The target is ParE, a plasmid stabilization system protein from Alphaproteobacteria. The site we are looking at combines a stretch rich in proline and glycine with neighbouring strands that carry several arginines.

Here is the target sequence: MLPVRLSPRTLADRDRLFAFLVEMSPQVADRAMAVLQDALGDIGKFPRLGRPGPPGYRRLVVRFGQGGYEVRYRIVPDAVLVTRIFHTREDR

And here is our starting binder, an antibody Fv: VH: QVQLVQSGAEVKKPGASVKVSCRASGYNFLKSYISWVRQAPGQGLEWMGWINADSGETDYSQKLQGRVTMTTDTSTNTVYMELRTLQSDDTAVYYCARHQNIDPDDDTDTGLGVWGQGTTVTVSS VL: DVVMTQSPLSLPVTLGQPASISCRSSQSVVDKEGNTYLNWFQQGPGQSPRRLIYKVSNRASGVPDRFSGSGSGTDFTLKISRVEAEDVGVYYCMQFYNSPHTFGGGTKVEIK

Modelled complex:
Amino acid sequence: MLPVRLSPRTLADRDRLFAFLVEMSPQVADRAMAVLQDALGDIGKFPRLGRPGPPGYRRLVVRFGQGGYEVRYRIVPDAVLVTRIFHTREDR
Amino acid sequence: QVQLVQSGAEVKKPGASVKVSCRASGYNFLKSYISWVRQAPGQGLEWMGWINADSGETDYSQKLQGRVTMTTDTSTNTVYMELRTLQSDDTAVYYCARHQNIDPDDDTDTGLGVWGQGTTVTVSS
Amino acid sequence: DVVMTQSPLSLPVTLGQPASISCRSSQSVVDKEGNTYLNWFQQGPGQSPRRLIYKVSNRASGVPDRFSGSGSGTDFTLKISRVEAEDVGVYYCMQFYNSPHTFGGGTKVEIK
Repeated sequence: MLPVRLSPRTLADRDRLFAFLVEMSPQVADRAMAVLQDALGDIGKFPRLGRPGPPGYRRLVVRFGQGGYEVRYRIVPDAVLVTRIFHTREDR
Repeated sequence: QVQLVQSGAEVKKPGASVKVSCRASGYNFLKSYISWVRQAPGQGLEWMGWINADSGETDYSQKLQGRVTMTTDTSTNTVYMELRTLQSDDTAVYYCARHQNIDPDDDTDTGLGVWGQGTTVTVSS
Repeated sequence: DVVMTQSPLSLPVTLGQPASISCRSSQSVVDKEGNTYLNWFQQGPGQSPRRLIYKVSNRASGVPDRFSGSGSGTDFTLKISRVEAEDVGVYYCMQFYNSPHTFGGGTKVEIK
């Protein structure tokens, strides 16, 4: 429904997460990226899916294996803008 | 200078609705979120929800879900808060307050830096 | 909901003496980047609230340096190094990390 746009910081997050996984298993890395892409599509269809917090800040937790991802995003007039992606075991 | 100026005091009967306005000046209205906070007589502060002035996105306190609607009019830089089905315990001073994000790409917020003067709403039979 | 517990509820102080107000959250108000969404507000008699401190320890513009904030995790403190007459009023902490945003019950500072 709404287009999903990734900020420069989010693109770097995705690349970092992919690089980490591919060192362990290219097959796991590919599956993780597919799960993440599906979640980004869900946010486009249902922009209010993530939990709200501070203004301009919704978060969606996506399960993958023993962990998952936290997708941080905001709704802007014409899109969903993804601002960060973290692994759920990432404490920074 | 940044200001939030609210509409005047209201007296309502139980079951009625009230719509309070909050007119912003001195900053880019479309780059802000406005929260509404109320304070019953002699009581503390209660957050009601916020609205994104640009997109119209809202988040309401679950306690008030279904009774509160927040809207904007970008042509007058005004936010409205409507509270329906008023009861006597809705008697309070209602404040609008501006959230400030320093960097849109950082999505951090320094919270409620500018407050309106308050609007007294009295609900009595 | 995140419960914000302030103490004391009433704080009579002597002019020129320090004051300290505690705020405790029932759960973390820190994001994955380490930002802590905890503010302090001051409300003088008959006045609108005013932001004193944002994100634990940052003084808002125009706030005198006798006000300072500190804390981590779930425990936060507002200090006034030397209380002045204009400092009377009610002080609130607020978390705005989780919806609903919630305030502490307030601490009334009075000159004795």

Numbering is sequential along each chain. H: and L: mark the antibody's heavy and light chains, and residues without a prefix are the target's. All structures and outcomes here are computed, so real binding may differ.

At the start, H:Y33, H:W50, L:Y37 and L:Y97 gather around the target's P54 and P55. Beside them, H:E57 forms a salt bridge with R58, and L:E33 pairs with R9, R72 and R84. We compare each design with the best so far, the parent sequence.

## Design 1

We begin with D to P at position H:109, in CDR-H3, and predicted affinity is about unchanged. The aspartate only grazes P55, while the proline rests against P54. That new contact brings no evident benefit, so we keep the aspartate.

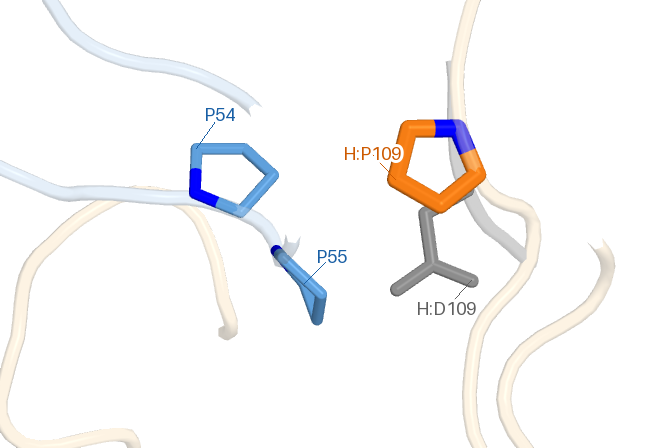
D to P at H:109 near P54 and P55, with the old side chain gray, the new one orange and target residues blue. Here and below, any dashes link polar atoms that lie close in one sampled model; the text goes by what most predictions agree on, which may be fewer bonds.

## Design 2

Next comes F to W at position L:96, in CDR-L3, which comes out ahead in the prediction. Phenylalanine hardly reaches G53 and P54, whereas tryptophan lies against both P54 and P55. Proline rings sit well on aromatic faces, and the larger ring probably closes a gap. L:W96 joins the parent sequence.

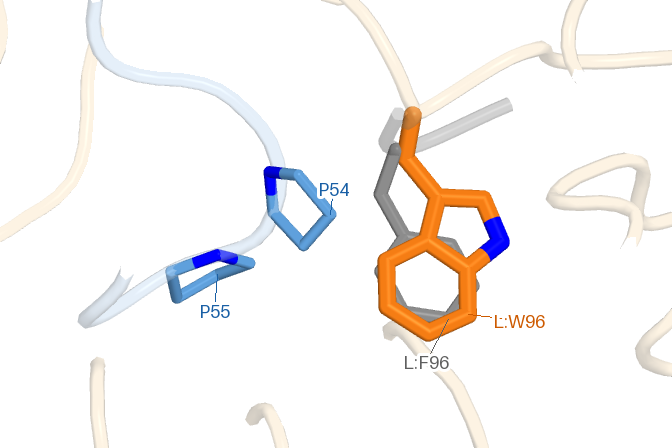
F to W at L:96, beside P54 and P55.

## Design 3

This design combines H to I at position H:99, I to V at position H:102 and Y to L at position L:37. Predicted affinity falls steeply. In the parent sequence, H:H99 meets P55, L:Y37 meets P54, and H:I102 brushes R74. The variant cannot be placed reliably. Removing two rings from around the prolines is a plausible cause, though we cannot separate the changes. None is kept.

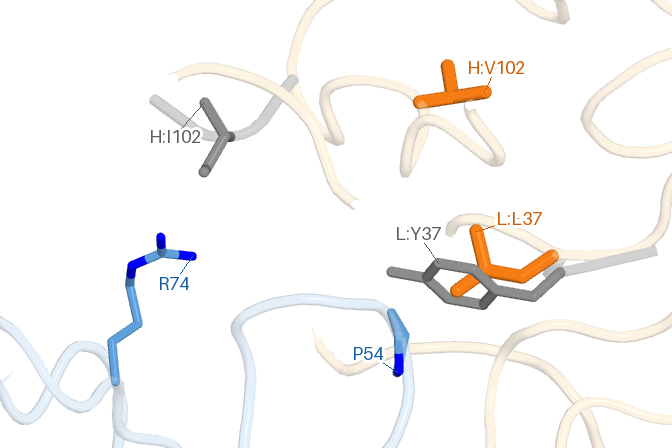
Y to L at L:37 and I to V at H:102, overlaid on the parent pose with P54 and R74.

## Design 4

Now take N to S at position H:52 and D to N at position H:54, both in CDR-H2, with I to V at position H:102 again. This is a better predicted binder. H:N54 settles against P77, where the aspartate had no stable contact. Position H:52 has no lasting partner before or after, and H:102 gives up its faint touch on R74. The P77 contact may explain the gain, but the changes come together, and all three go forward.

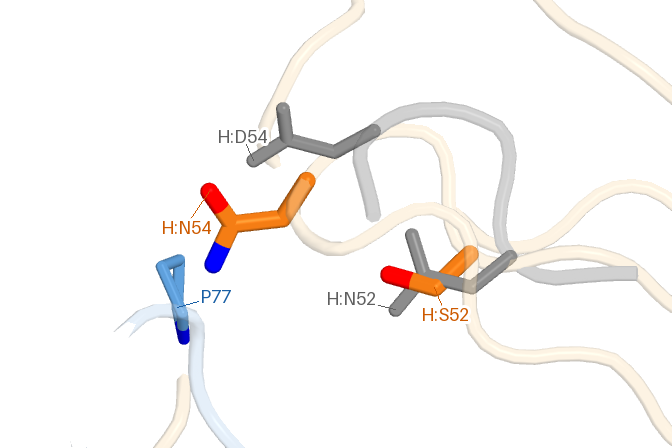
D to N at H:54 and N to S at H:52, shown with P77.

## Design 5

With A to P at position H:53 and K to L at position L:32, predicted affinity rises. In CDR-L1, leucine keeps the lysine's packing against E70 and F86, but gives up a salt bridge to D91 and a hydrogen bond to the T88 backbone. Neither residue at H:53 steadily touches the target. The contacts don't explain the gain; perhaps proline stiffens CDR-H2, or leucine suits the nonpolar F86. Both enter the parent sequence.

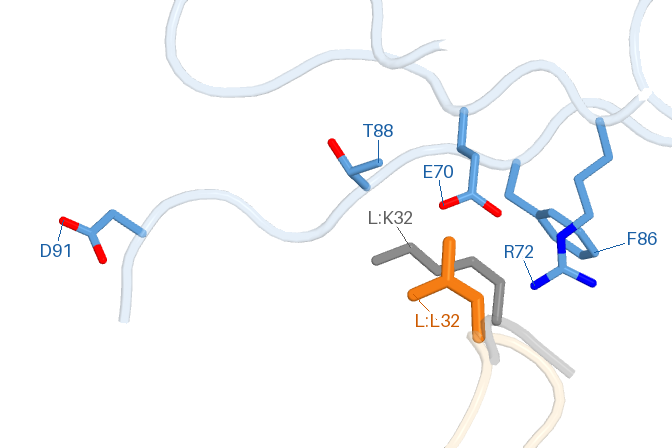
K to L at L:32, among E70, R72, F86, T88 and D91.

## Design 6

Here N to D at position H:54 restores the starting residue, and the design comes out far behind in the prediction. The P77 contact disappears, the pose shifts, and L:D31 loses its hydrogen bond to Y57. Since the two side chains are nearly the same size, the negative charge is the likely problem. Asparagine stays.

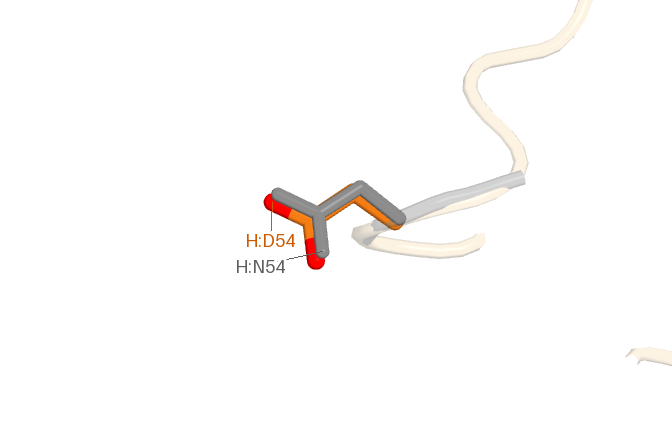
N to D at H:54, with the parent binder overlaid on the new pose.

## Design 7

We pair S to R at position H:55 with D to N at position H:106. Together they are predicted to be very damaging. The serine hydrogen-bonds to the I75 backbone and nestles against V76, while arginine merely skims P77. Position H:106 loses a marginal contact with R74. Nearby, H:N54 leaves P77, H:E57 leaves I75 and H:T58 leaves R48, suggesting that the bulky arginine pushes CDR-H2 away. We keep neither change.

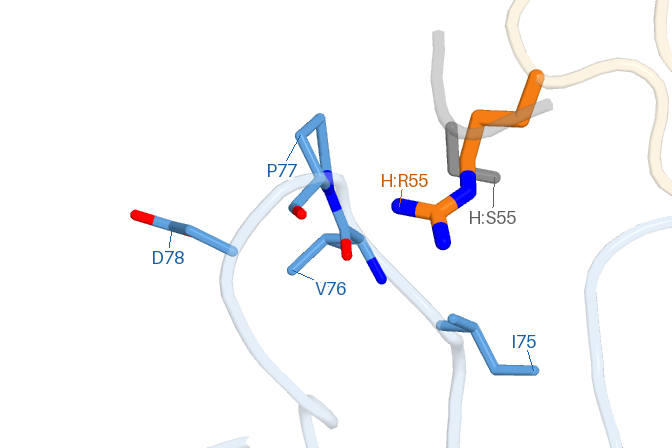
S to R at H:55, alongside I75, V76, P77 and D78.

## Design 8

In CDR-L1, D to E at position L:31 and L to Y at position L:32 give a much poorer predicted binder. Glutamate keeps the aspartate's salt bridge to R72 and reaches R59 and F86, but loses the Y57 hydrogen bond and approaches the like-charged E70. Tyrosine lies against H87 and R89 instead of E70 and F86.

The light chain gains hydrogen bonds elsewhere, yet CDR-H2 loses its packing along I75, V76 and P77. One side seems to gain at the other's expense, and the parent sequence stands.

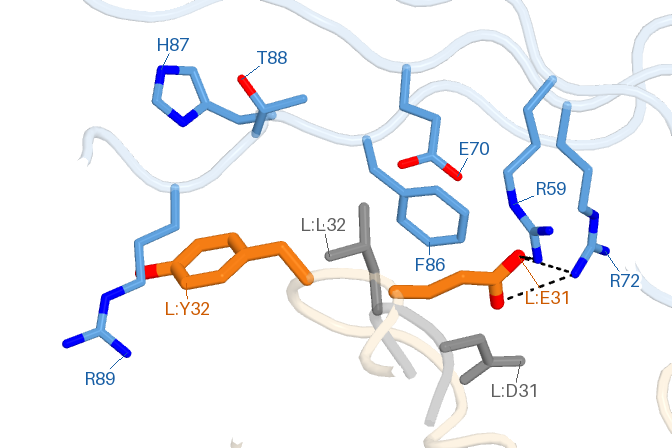
D to E at L:31 and L to Y at L:32, with R59, E70, R72, F86, H87 and R89.

## Design 9

Back in CDR-H2, we have E to S at position H:57 and D to R at position H:59. Predicted affinity drops sharply. H:E57 normally pairs with R58 and leans on I75, while H:D59 sits against P52. No dependable pose emerges for the variant. Removing two acids and adding a positive charge probably suits this arginine-rich surface badly, and both changes are dropped.

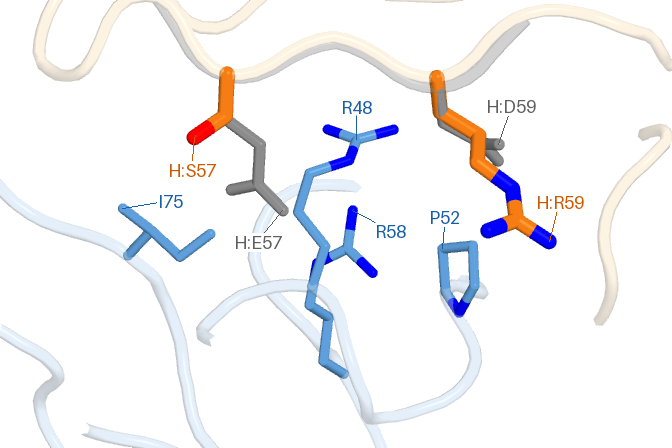
E to S at H:57 and D to R at H:59, placed on the parent pose near R48, P52, R58 and I75.

## Design 10

S to Y at position H:55, with D to E at position H:109, lands far behind in the prediction. Tyrosine contacts I75 and P77 but lacks the serine's hydrogen bond to the I75 backbone. H:E109 trades a glancing touch on P55 for a salt bridge with R74. Meanwhile H:E57 comes off I75, and L:D31 loses its bond to Y57. The new contacts apparently cannot offset these losses, so we keep the parent sequence.

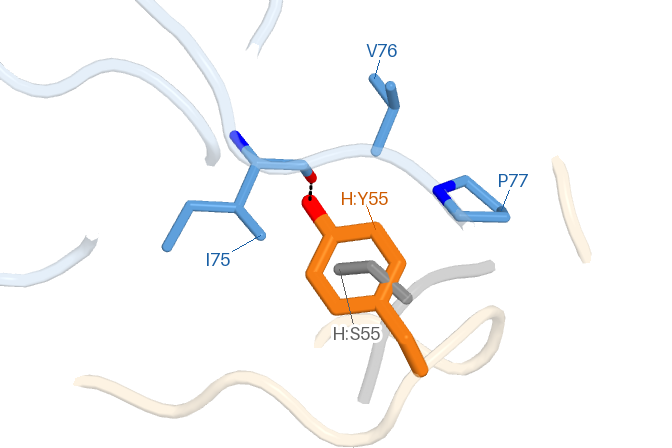
S to Y at H:55, next to I75, V76 and P77.

## Design 11

Three changes come together: W to F at position H:50, E to Y at position H:57 and L to T at position L:32. The result is a far poorer predicted binder, with no trustworthy pose. The original residues engage P55, R58 with I75, and E70 with F86, respectively. Any of these patches could account for the loss, and nothing carries forward.

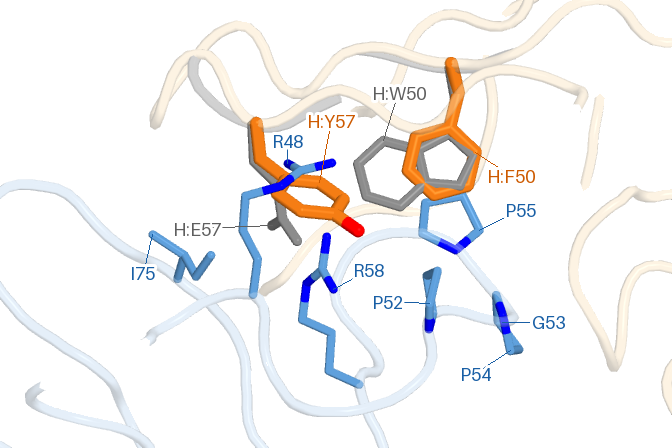
E to Y at H:57 and W to F at H:50, overlaid on the parent pose with R48, P52 through P55, R58 and I75.

## Design 12

On its own, E to F at position H:57 is predicted to be severely damaging. Phenylalanine might in principle cover I75, but it cannot replace the salt bridge to R58, and the antibody's placement becomes uncertain. This single change suggests that the acid matters, in keeping with the designs carrying serine or tyrosine here. Glutamate remains.

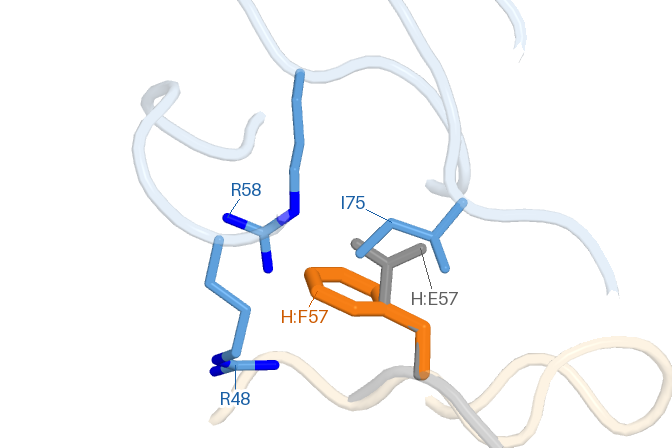
E to F at H:57, set on the parent pose beside R48, R58 and I75.

## Design 13

Next are T to R at position H:58 and Y to R at position L:37, and predicted affinity falls a long way. H:T58 bonds to R48 through its backbone, and L:Y37 rests on P54. The variant has no reliable pose to inspect. Repulsion from the target's arginines and loss of the tyrosine ring may both contribute. We set it aside.

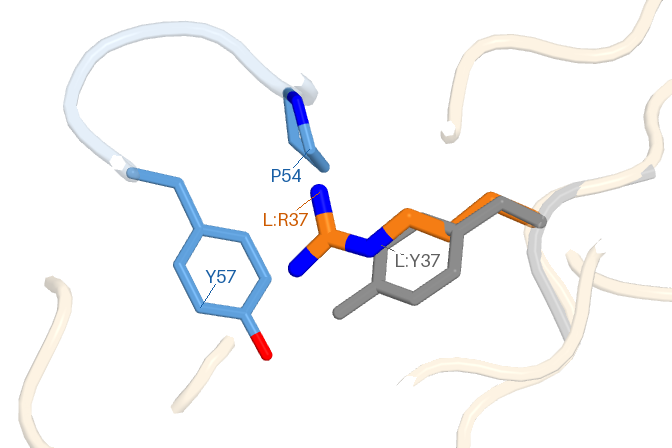
Y to R at L:37, superimposed on the parent pose with P54 and Y57.

## Design 14

S to N at position H:55 comes out far behind in the prediction. Asparagine preserves the hydrogen bond to the I75 backbone but not the packing against V76. H:Y33 gains a bond to R74 and H:W50 reaches G56, while L:D31 loses its bond to Y57. Together with the arginine and tyrosine designs, this suggests a position that favors a small side chain. Serine stays.

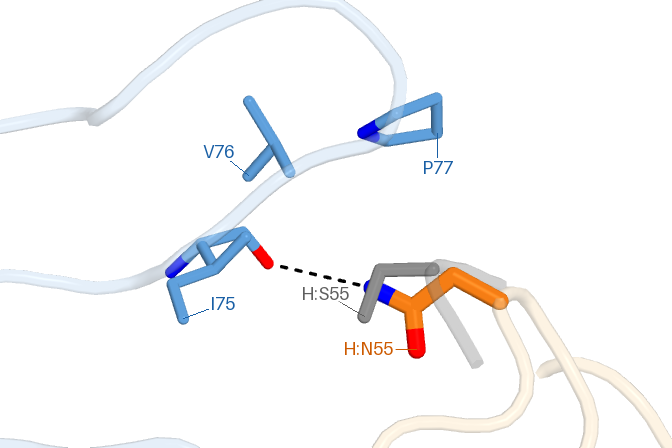
S to N at H:55, with I75, V76 and P77.

## Design 15

Consider D to F at position H:105, E to Q at position L:33 and Y to V at position L:37. The combination is predicted to be highly damaging. H:D105 only grazes L81, but L:E33 pairs with R72 and R84, and L:Y37 covers P54. Without a convincing new pose, we can only suspect the lost charge or the lost ring. The parent sequence is unchanged.

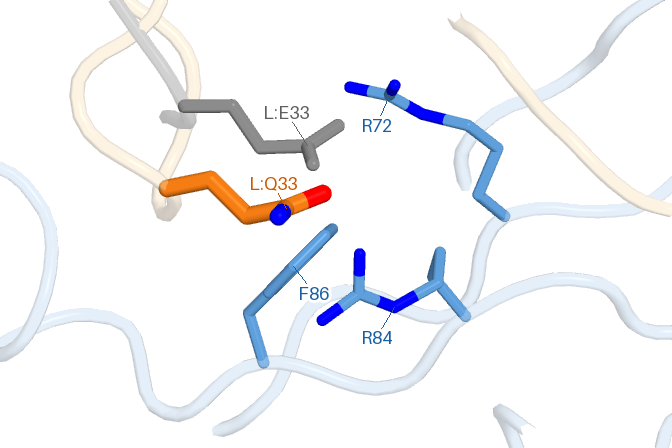
E to Q at L:33, near R72, R84 and F86.

## Design 16

Here we have N to K at position H:54, N to D at position L:98 and H to Y at position L:101. Predicted affinity falls greatly. In the parent sequence, H:N54 meets P77, L:N98 scarcely reaches R59, and L:H101 bonds to the G53 backbone while touching P55. Tyrosine may be too large for that last spot, but the pose is unresolved and no change is isolated. None is retained.

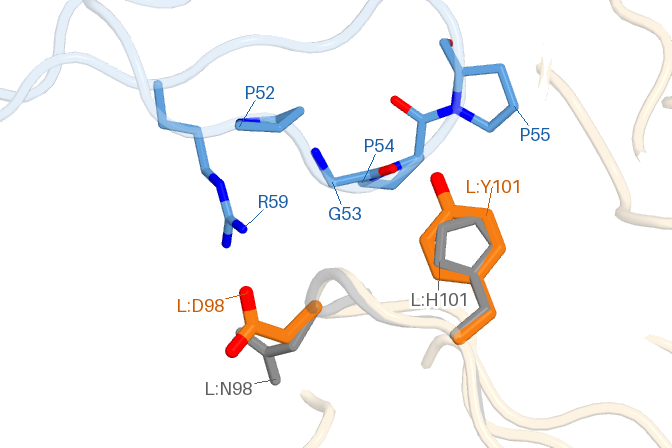
H to Y at L:101 and N to D at L:98, overlaid on the parent pose with P52 through P55 and R59.

## What the target favors

The best overall is design 5, a far better predicted binder than the start. It carries L:W96, H:S52, H:N54, H:V102, H:P53 and L:L32.

Here is its sequence: VH: QVQLVQSGAEVKKPGASVKVSCRASGYNFLKSYISWVRQAPGQGLEWMGWISPNSGETDYSQKLQGRVTMTTDTSTNTVYMELRTLQSDDTAVYYCARHQNVDPDDDTDTGLGVWGQGTTVTVSS VL: DVVMTQSPLSLPVTLGQPASISCRSSQSVVDLEGNTYLNWFQQGPGQSPRRLIYKVSNRASGVPDRFSGSGSGTDFTLKISRVEAEDVGVYYCMQWYNSPHTFGGGTKVEIK

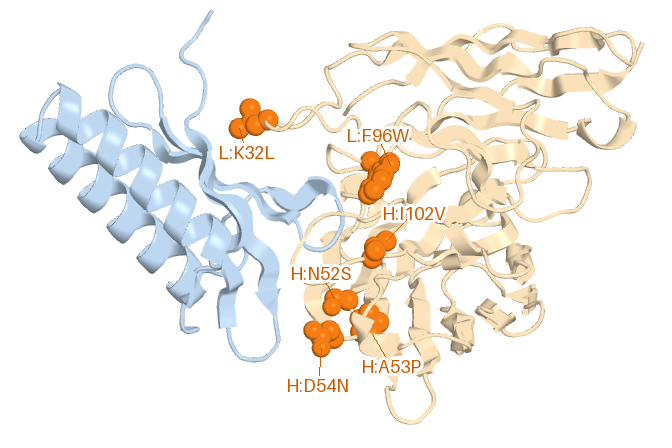
The whole final complex, with the target pale blue, the binder pale orange and side chains that differ from the start as orange spheres.

At the centre, the predictions favor rings around P54 and P55, supplied by H:Y33, H:W50, H:H99, L:Y37, L:W96, L:Y97 and L:H101. Tryptophan at L:96 has the clearest support, because that change is tested alone.

Around this core, they favor acids facing arginines: H:E57 at R58, L:D31 at R72, and L:E33 at R72 and R84. Leucine at L:32 fits beside F86, although the evidence for these three light-chain positions comes from combined changes. Along I75 to P77, the preference is for a small hydrogen-bonding serine at H:55 and a neutral asparagine at H:54.

The predictions argue against enlarging H:55, putting an acid at H:54 or removing the one at H:57. Less directly, they discourage stripping rings from the core or adding arginines to face this basic surface. Extra contacts are not enough in themselves: the favored design keeps CDR-H2 and CDR-L1 seated on the target together.